# A nanobody against a nucleotidyl transferase domain, edit by edit

The starting design was a nanobody of 119 residues, set against a polymerase nucleotidyl transferase domain-containing protein from Spirochaetota. Structures and outcomes alike came from computer prediction, not from an assay.

Target sequence: MDPAVSYFSTLLRKKLSSNLKEVMLFGSRAREDHHEGSDYDFLIILDRKNKDIIKLIREIEIDFLNKYDTVSASIIYDESEWEKRKTFPIGINILREGKKI

Starting nanobody: QVQLVESGGGLVQAGGSLRLSCAASGITSSILEYGWYRQAPGKERELVAGIERSDGSTYYADSVKGRFTISRDNAKNTVYLQMNSLKPEDTAVYYCAAFAMLRGLSLYWGQGTQVTVSS

Co-folded model of the target and the binder:
């Protein structure tokens, strides 16, 4: 597993604990058709979504940028939002190409 | 594609105020969230504040709570950062960011605007 992906996943699980239901890598890094500067795209599924948790995730993304000099960006849904989005183009793409991490 | 241009930076005495603006252009209907980040000389970039475009929910770094206010004007595709009770520690380049969803998630950054707070 890419060390940057492992770092992101480990830090998320540590900070979010049981509120984190799932984290997936998607996009060019998951498809393995990326270039060196390509963003890391993550889907984060939460039990409960609130502004404090969103702030925490955005802080993790900045820590990632500072450590790896590469952007990570996360889509943040609670479970009910994810169930709806699964049938939209973004959800279909993530289900097709995404990797549980 | 989204482009972001910050303005409103400058030199201000401690205790003073500044208002930063960030104008978004391009496919702005794809923007889900705006953020303000900052980077002081010799330090890592850090989150300052964020705002969801749709419902206006906001969040703030602990260091700026009660002093800074993020807001947006969706009709003008503009996000603001009102900075009050400024401290020398607030001296940094301030960056506007936008999380946008079209086919996938993209993060766009502005060029940055300098804020200098003199003691």
């Amino acid at each position: 597993m890419d060390p940057a992906v492992s770092y992101f996943s480990t830090l998320l699980r540590k900070k979010l604990s049981s509120n984190l239901k799932e984290v997936m890598l998607f996009g060019s890094r998951a498809r393995e058709d990326h270039h060196e500067g390509s963003d890391y795209d993550f889907l984060i599924i939460l039990d409960r979504k609130n502004k404090d948790i969103i702030k925490l995730i955005r802080e993790i993304e900045i820590d990632f940028l500072n450590k790896y000099d590469t952007v990570s960006a996360s889509i943040i849904y609670d479970e009910s939002e994810w169930e709806k989005r699964k049938t939209f183009p973004i959800g279909i793409n993530i289900l097709r190409e995404g990797k549980k991490i | 594609q989204v482009q972001l241009v910050e303005s409103g930076g400058g030199l201000v005495q401690a205790g003073g105020s500044l208002r930063l603006s960030c104008a978004a252009s391009g496919i702005t209907s794809s923007i889900l969230e705006y953020g303000w980040y900052r980077q002081a000389p010799g330090k890592e970039r850090e989150l300052v504040a964020g705002i969801e475009r749709s419902d206006g929910s906001t969040y703030y770094a602990d260091s700026v709570k009660g002093r800074f206010t993020i807001s947006r004007d969706n009709a003008k595709n503009t996000v603001y950062l009102q900075m009050n009770s400024l401290k020398p520690e607030d001296t940094a380049v301030y960056y506007c960011a936008a999380f946008a969803m079209l086919r996938g998630l993209s993060l766009y950054w502005g060029q940055g605007t300098q804020v200098t707070v003199s003691s």

Numbering runs sequentially along each chain, without an antibody scheme.

The nanobody lay along the target helix spanning Lys51 to Asn66. Its Glu33 in CDR1 formed a salt bridge with target Arg58, and its Tyr59 in CDR2 covered target Ile54, Lys55 and Arg58. From the framework, Asp62 paired with target Lys55, while Tyr37, Arg45 and Trp109 surrounded target Ile62. CDR3 laid Phe99, Met101, Leu105 and Leu107 over the target's Val71 to Ile75 stretch, which is mostly strand.

Each mutant was built on, and compared with, the best design up to that point: the current lead.

## CDR2 on the helix, CDR3 on the strand

The first mutant combined p.Tyr59His with p.Leu107Thr, and predicted binding was weaker. The complex could not be modelled reliably, so the new contacts are unknown. Both edits introduced smaller, more polar side chains, which may have covered target Ile54 and Val71 less well.

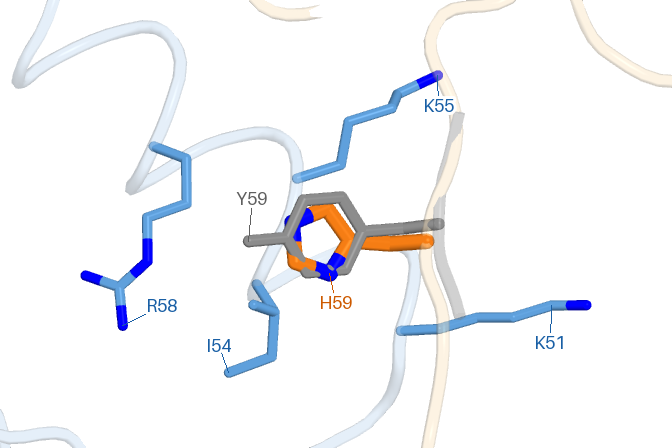
The p.Tyr59His edit, old side chain gray and new one orange, with target Lys51, Ile54, Lys55 and Arg58 in blue. Only one of the repeated predictions is pictured each time, with dashes for its possible hydrogen bonds; the text follows the consensus of the predictions, so the two can differ.

With p.Tyr59Ser, p.Phe99Tyr and p.Leu105Ile, the nanobody underperformed in silico. Again its placement was uncertain. Serine removed the ring that had lain on the target helix, but no single edit could be blamed.

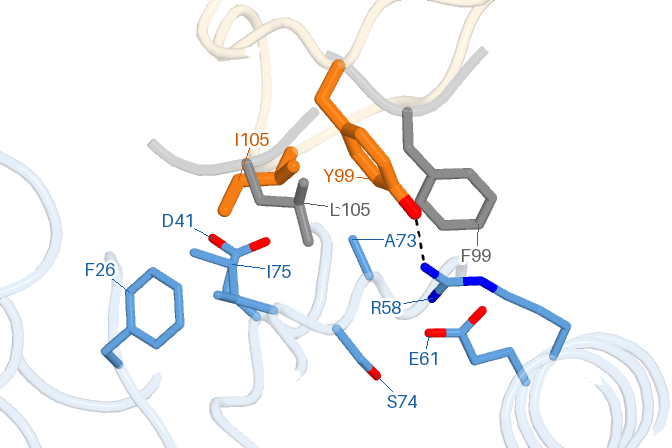
The p.Leu105Ile and p.Phe99Tyr edits near target Phe26, Asp41, Glu61 and Ala73.

The next mutant carried p.Phe99Tyr, p.Met101Leu and p.Leu105Ile. Predicted binding was much stronger, and all three entered the current lead. Tyr99 kept phenylalanine's contacts with target Arg58 and Ala73 and added a hydrogen bond to target Glu61, the kind of partner a hydroxyl suits. Ile105 held the strand while also reaching target Phe26 and Asp41. Leu101 stayed on target Ile75, though it lost Ile90 in this model. The previous mutant shared two of these edits, so their benefit apparently depended on keeping Tyr59, adding Leu101, or both.

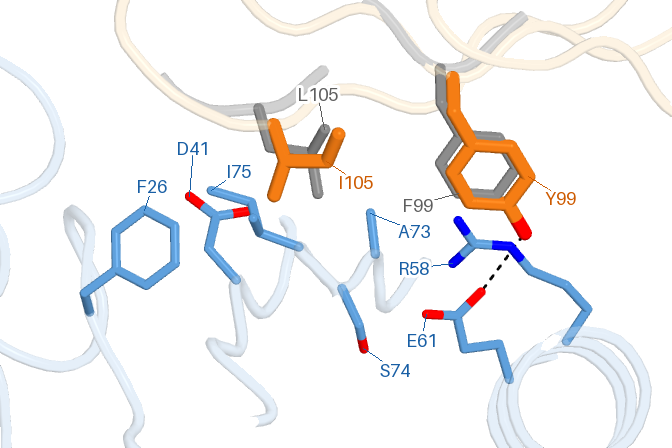
The p.Leu105Ile and p.Phe99Tyr edits with target Phe26, Asp41, Arg58, Glu61 and Ala73 to Ile75.

## Around target Arg58

Pairing p.Glu33Tyr with p.Tyr99Glu reduced predicted binding. Tyr33 touched target Arg58 but could not replace the salt bridge. The binder's Glu99 and Glu52 both paired with that arginine instead, and Glu99 bonded to the backbone of target Ser74. However, it also put a negative charge beside target Glu61, plausibly turning an attraction into a repulsion.

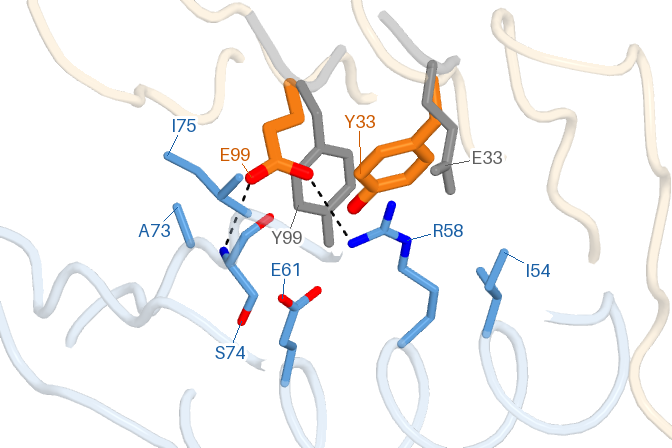
The p.Tyr99Glu and p.Glu33Tyr edits around target Arg58, Glu61 and Ser74.

After p.Glu33Asp and p.Glu52Gly, predicted binding was far weaker. Asp33 still bridged to target Arg58, and Gly52 gave up only a faint touch on target Ile54. The contacts hardly explain so large a drop, although a shorter acid or a more flexible CDR2 could have contributed.

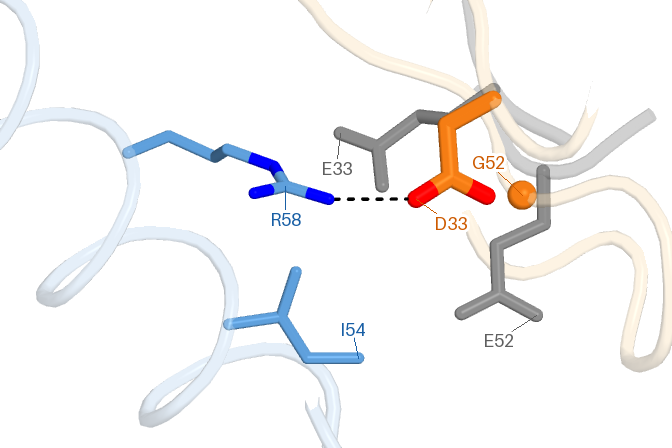
The p.Glu33Asp and p.Glu52Gly edits beside target Ile54 and Arg58.

## Along CDR3

A mutant bearing p.Leu32Ile and p.Gly104Glu outperformed the current lead in silico and replaced it. Position 32 had no lasting contact with the target before or after. Gly104 had grazed target Phe26 and Ile90, whereas Glu104 sat near target Asp41, normally an unfavorable pairing. The binder's Glu52 did settle against target Ile54, but the contacts leave the gain largely unexplained.

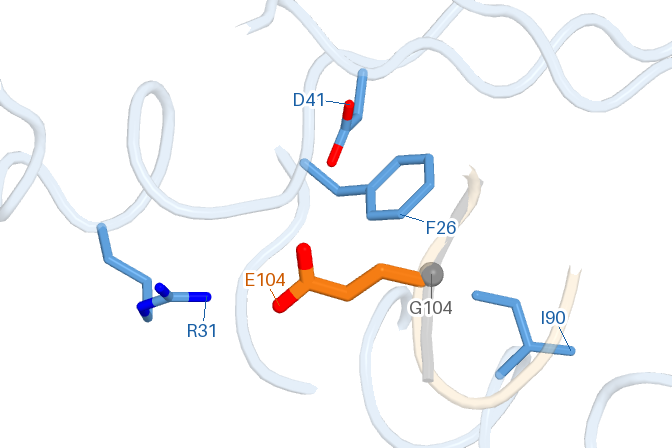
The p.Gly104Glu edit among target Phe26, Arg31, Asp41 and Ile90.

The edits p.Tyr99Ala and p.Leu107Ile sharply reduced predicted binding. Ile107 kept target Val71 and added Ala73, but Ala99 no longer engaged the target, and the binder's Glu52 slipped off target Ile54. Losing the ring and hydroxyl that linked the target's helix and strand was the likeliest cost.

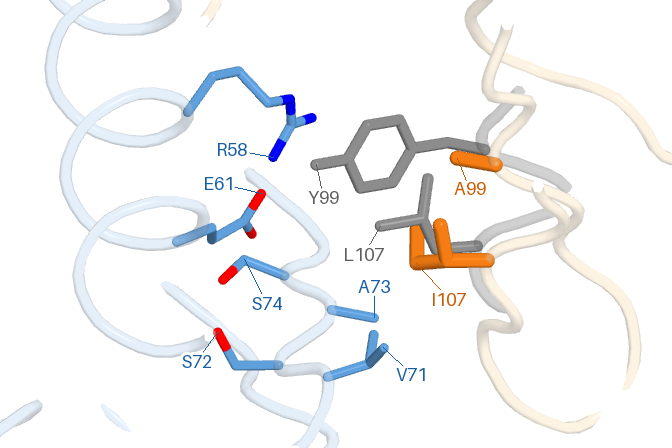
The p.Leu107Ile and p.Tyr99Ala edits with target Arg58, Glu61, Val71 and Ala73.

Predicted binding was much weaker with p.Tyr99Lys and p.Leu101Thr. Lys99 gained a salt bridge to target Glu61 and a hydrogen bond to the target's Ser74 backbone, but brought positive charge near target Arg58. This mirrored Glu99: between opposite charges, either sign meets a repelling neighbor. Thr101 only skimmed target Ile75 and Ile90, which leucine had covered in the current lead, and the binder's Arg45 lost target Ile62.

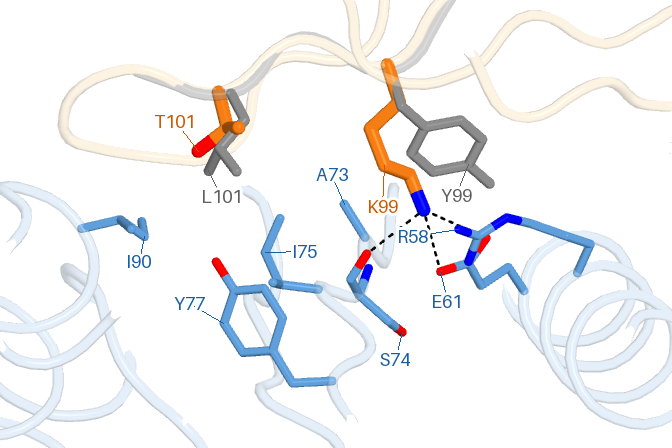
The p.Tyr99Lys and p.Leu101Thr edits with target Arg58, Glu61, Ile75 and Ile90.

## CDR2 and the tip of CDR3

Together, p.Thr58Ser, p.Tyr59Ser and p.Arg103Tyr left predicted binding essentially unchanged, and none was kept. Position 58 still brushed target Lys51, while Ser59 retained only target Lys55. Tyr103 rested on target Pro89, giving up arginine's backbone hydrogen bond to target Asn93 but also its proximity to the positive target Arg96. The binder's Trp109 picked up target Leu65. Gains and losses may have cancelled, and Tyr59 was evidently replaceable in this setting.

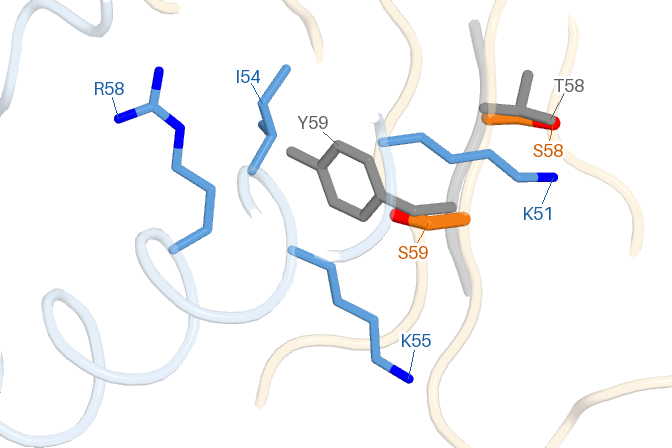
The p.Tyr59Ser and p.Thr58Ser edits facing target Lys51, Ile54, Lys55 and Arg58.

The combination of p.Tyr59Gln and p.Leu102Met underperformed in silico. Gln59 lay against target Lys51 and Lys55, leaving Ile54 and Arg58, and the binder's Glu52 also lost target Ile54. Met102, like leucine, scarcely reached target Ile90. Poorer coverage of the helix seems the more likely explanation.

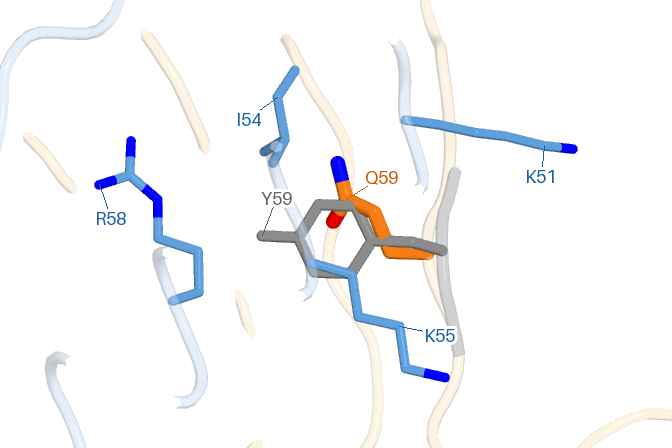
The p.Tyr59Gln edit alongside target Lys51, Ile54, Lys55 and Arg58.

Introducing p.Glu52Leu and p.Arg103Ser improved predicted binding, and both were carried forward. Leu52 met target Ile54 as glutamate had, now with a nonpolar side chain to match. Ser103 preserved the backbone hydrogen bond to target Asn93 without placing a positive charge near target Arg96. Either change, or both, could account for the gain.

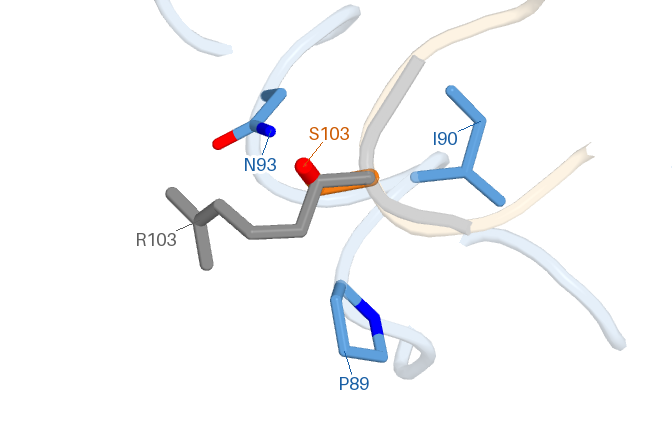
The p.Arg103Ser edit near target Pro89, Ile90 and Asn93.

Next came p.Tyr59Trp, p.Leu101Tyr and p.Ser103Thr, which made predicted binding far weaker. Trp59 kept tyrosine's contacts with target Ile54 and Lys55. The visible losses were in CDR3: Tyr101 left target Ile75 and Ile90 for a glancing contact with Tyr77, and Thr103 lost the hydrogen bond to target Asn93. The bulkier residues may have fitted this end of the loop poorly.

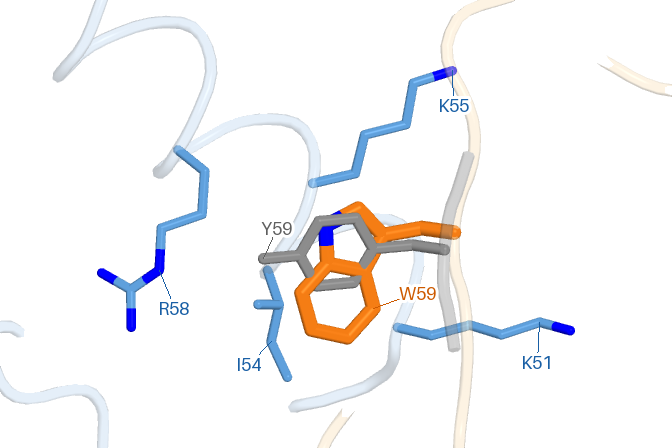
The p.Tyr59Trp edit with target Lys51, Ile54, Lys55 and Arg58.

## The charged helix and its neighboring strand

Restoring two starting residues through p.Tyr99Phe and p.Ile105Leu reduced predicted binding. Phe99 still touched target Arg58 and Ala73 but had no hydroxyl for Glu61. Leu105 remained on the strand and lost target Phe26 and Asp41. The binder's Tyr59 regained target Arg58 and its Glu104 moved clear of target Asp41, apparently without making up the difference. This supported Tyr99 and Ile105 as a pair, though it did not separate them.

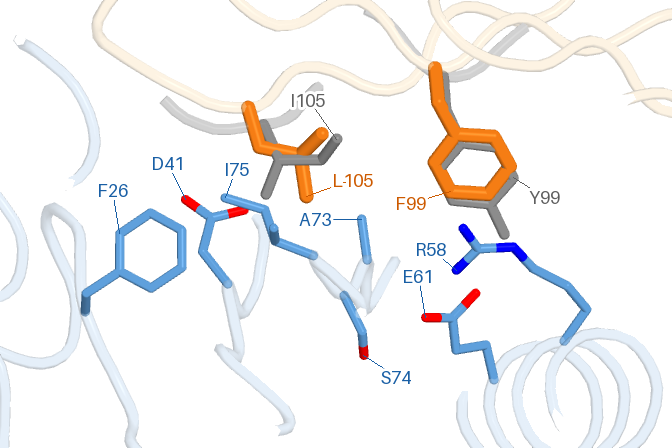
The p.Ile105Leu and p.Tyr99Phe edits with target Phe26, Asp41, Glu61 and Ala73.

With p.Thr58Glu and p.Tyr59Gly, predicted binding fell steeply. No dependable arrangement of the complex emerged. An acid near target Lys51 might look attractive, but glycine removed the side chain covering target Ile54 and Lys55 and may have loosened CDR2.

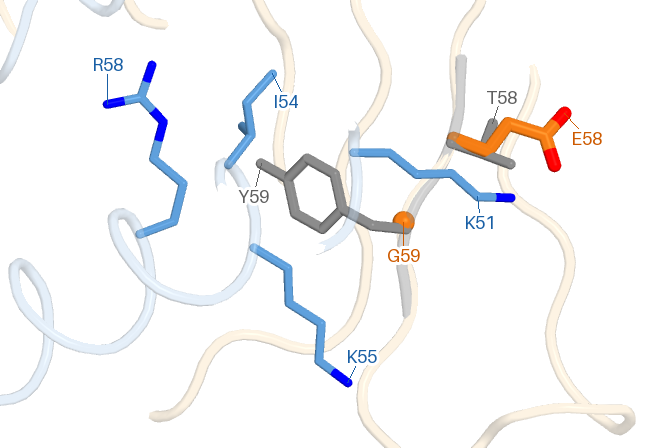
The p.Tyr59Gly and p.Thr58Glu edits, laid onto the earlier design's pose, with target Lys51, Ile54 and Lys55.

The mutant with p.Glu33Lys, p.Tyr59Ala and p.Tyr99Phe underperformed by a wide margin in silico. It too lacked a trustworthy placement. Judging from the current lead, it reversed the charge facing target Arg58, shrank the cover over target Ile54 and Lys55, and removed the hydroxyl serving target Glu61.

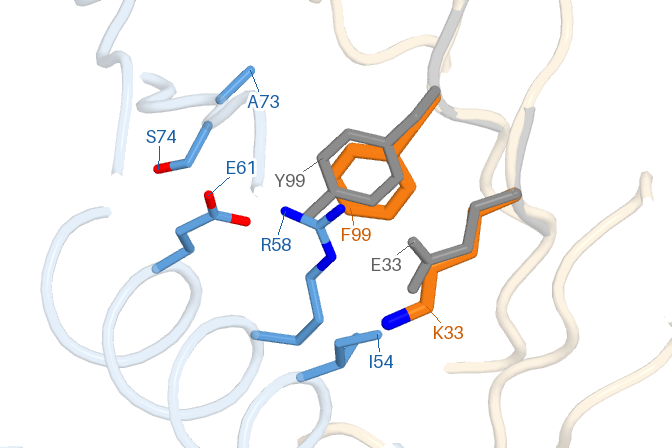
The p.Tyr99Phe and p.Glu33Lys edits, laid onto the earlier design's pose, with target Arg58, Glu61 and Ala73.

## Beside target Ile54 and across CDR3

Predicted binding held about level after p.Leu52Met and p.Glu104Asp, so the current lead stayed. Met52 touched target Ile54 much as leucine did. In the current lead, Glu104 formed a salt bridge with target Arg31. The shorter Asp104 lost it while remaining near target Asp41, which suggests that the bridge was not essential.

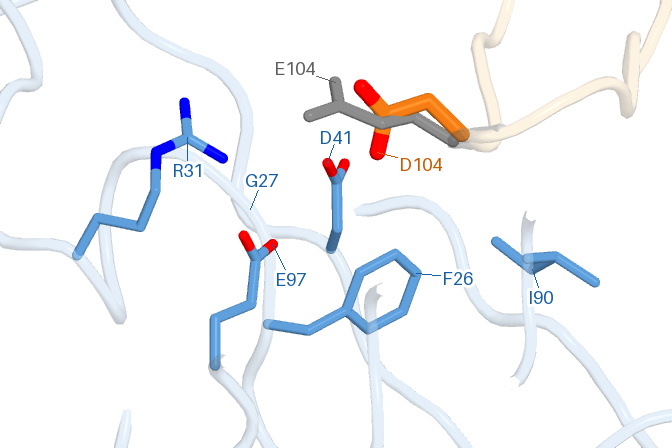
The p.Glu104Asp edit with target Phe26, Arg31, Asp41 and Ile90.

Combining p.Ser103Pro with p.Leu107Ser greatly reduced predicted binding. Proline, which restricts the backbone and lacks an amide hydrogen, lost the bond to target Asn93. Ser107 made only fleeting contacts around target Val71, where leucine had rested. The unedited binder Tyr99 also lost target Glu61 and Ala73, suggesting that the disturbance spread along CDR3.

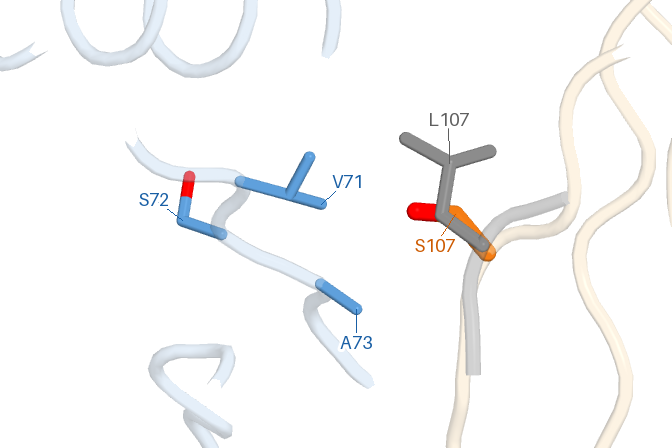
The p.Leu107Ser edit next to target Val71, Ser72 and Ala73.

The edits p.Leu52Phe, p.Leu102Phe and p.Ile105Val gave much weaker predicted binding. All three positions kept their target partners, and the binder's Tyr59 even regained target Arg58, so the contacts do not explain the result. The rings may have been too bulky, or valine too small to fill the space by target Phe26.

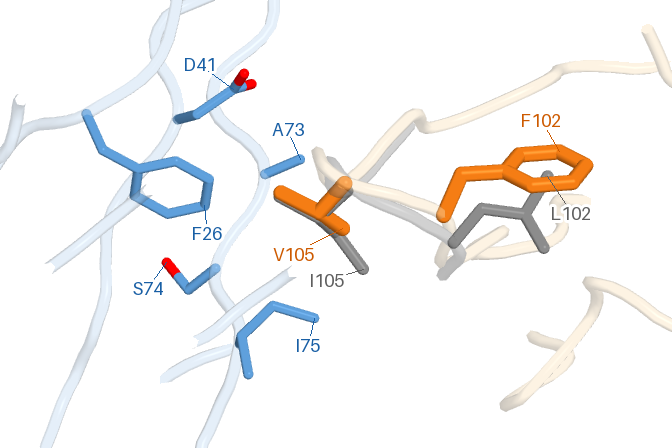
The p.Ile105Val and p.Leu102Phe edits with target Phe26, Asp41, Ala73 and Ile75.

A mutant with p.Leu52Tyr and p.Tyr59Val heavily underperformed in silico. Tyr52 stayed on target Ile54, while Val59 kept target Lys55 and traded Ile54 for Lys51. The binder's Thr58 gained a backbone hydrogen bond to target Lys51 and its Glu33 pressed against target Arg58, but its Asp62 lost the salt bridge to target Lys55. CDR2 may have shifted on the helix at the framework's expense.

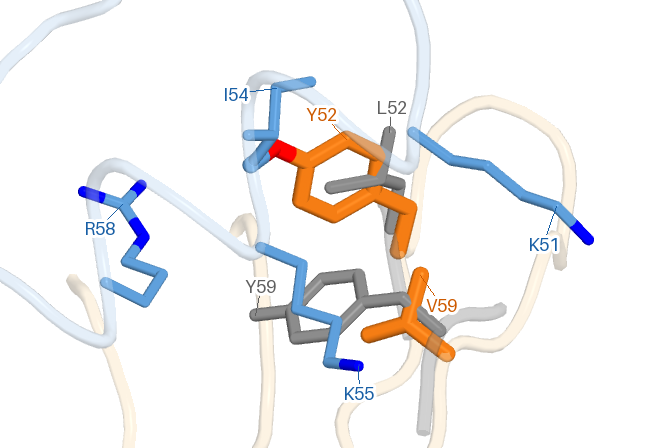
The p.Tyr59Val and p.Leu52Tyr edits facing target Lys51, Ile54, Lys55 and Arg58.

## The resulting interface

The best design overall carried p.Leu32Ile, p.Glu52Leu, p.Phe99Tyr, p.Met101Leu, p.Arg103Ser, p.Gly104Glu and p.Leu105Ile. Its predicted binding was far stronger than the starting nanobody's, and its interface was modelled with confidence.

Final nanobody: QVQLVESGGGLVQAGGSLRLSCAASGITSSIIEYGWYRQAPGKERELVAGILRSDGSTYYADSVKGRFTISRDNAKNTVYLQMNSLKPEDTAVYYCAAYALLSEISLYWGQGTQVTVSS

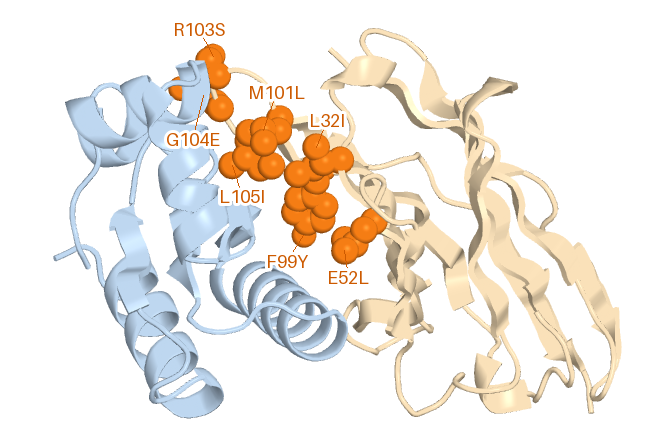
The whole final complex, target pale blue and binder pale orange, with side chains that differ from the start as orange spheres.

Every mutant combined edits, so preferences at single positions remain inferences. Along the target helix, the predictions favor a neutral tyrosine at binder position 99, lying against target Arg58 and hydrogen bonding to target Glu61. They also favor binder Glu33 opposite target Arg58, and leucine or methionine at 52 against target Ile54. Tyrosine was the most dependable choice at 59, although serine was tolerated in one combination. The framework contacts with target Lys55 and Ile62 persisted in the final design, but those binder residues were never varied.

Over the target strand, the predictions favor aliphatic CDR3 side chains: Leu101 on target Ile75 and Ile90, Ile105 reaching target Phe26, and Leu107 on target Val71. At the loop's tip they favor an uncharged Ser103 that keeps the backbone bond to target Asn93, with either acid acceptable at 104.

The changes to avoid, judging by the mutants with weaker predicted binding, are a charge or alanine at binder position 99, loss of the acid at 33, glycine or an aromatic ring at 52, threonine or tyrosine at 101, threonine or proline at 103, and small polar side chains at 107.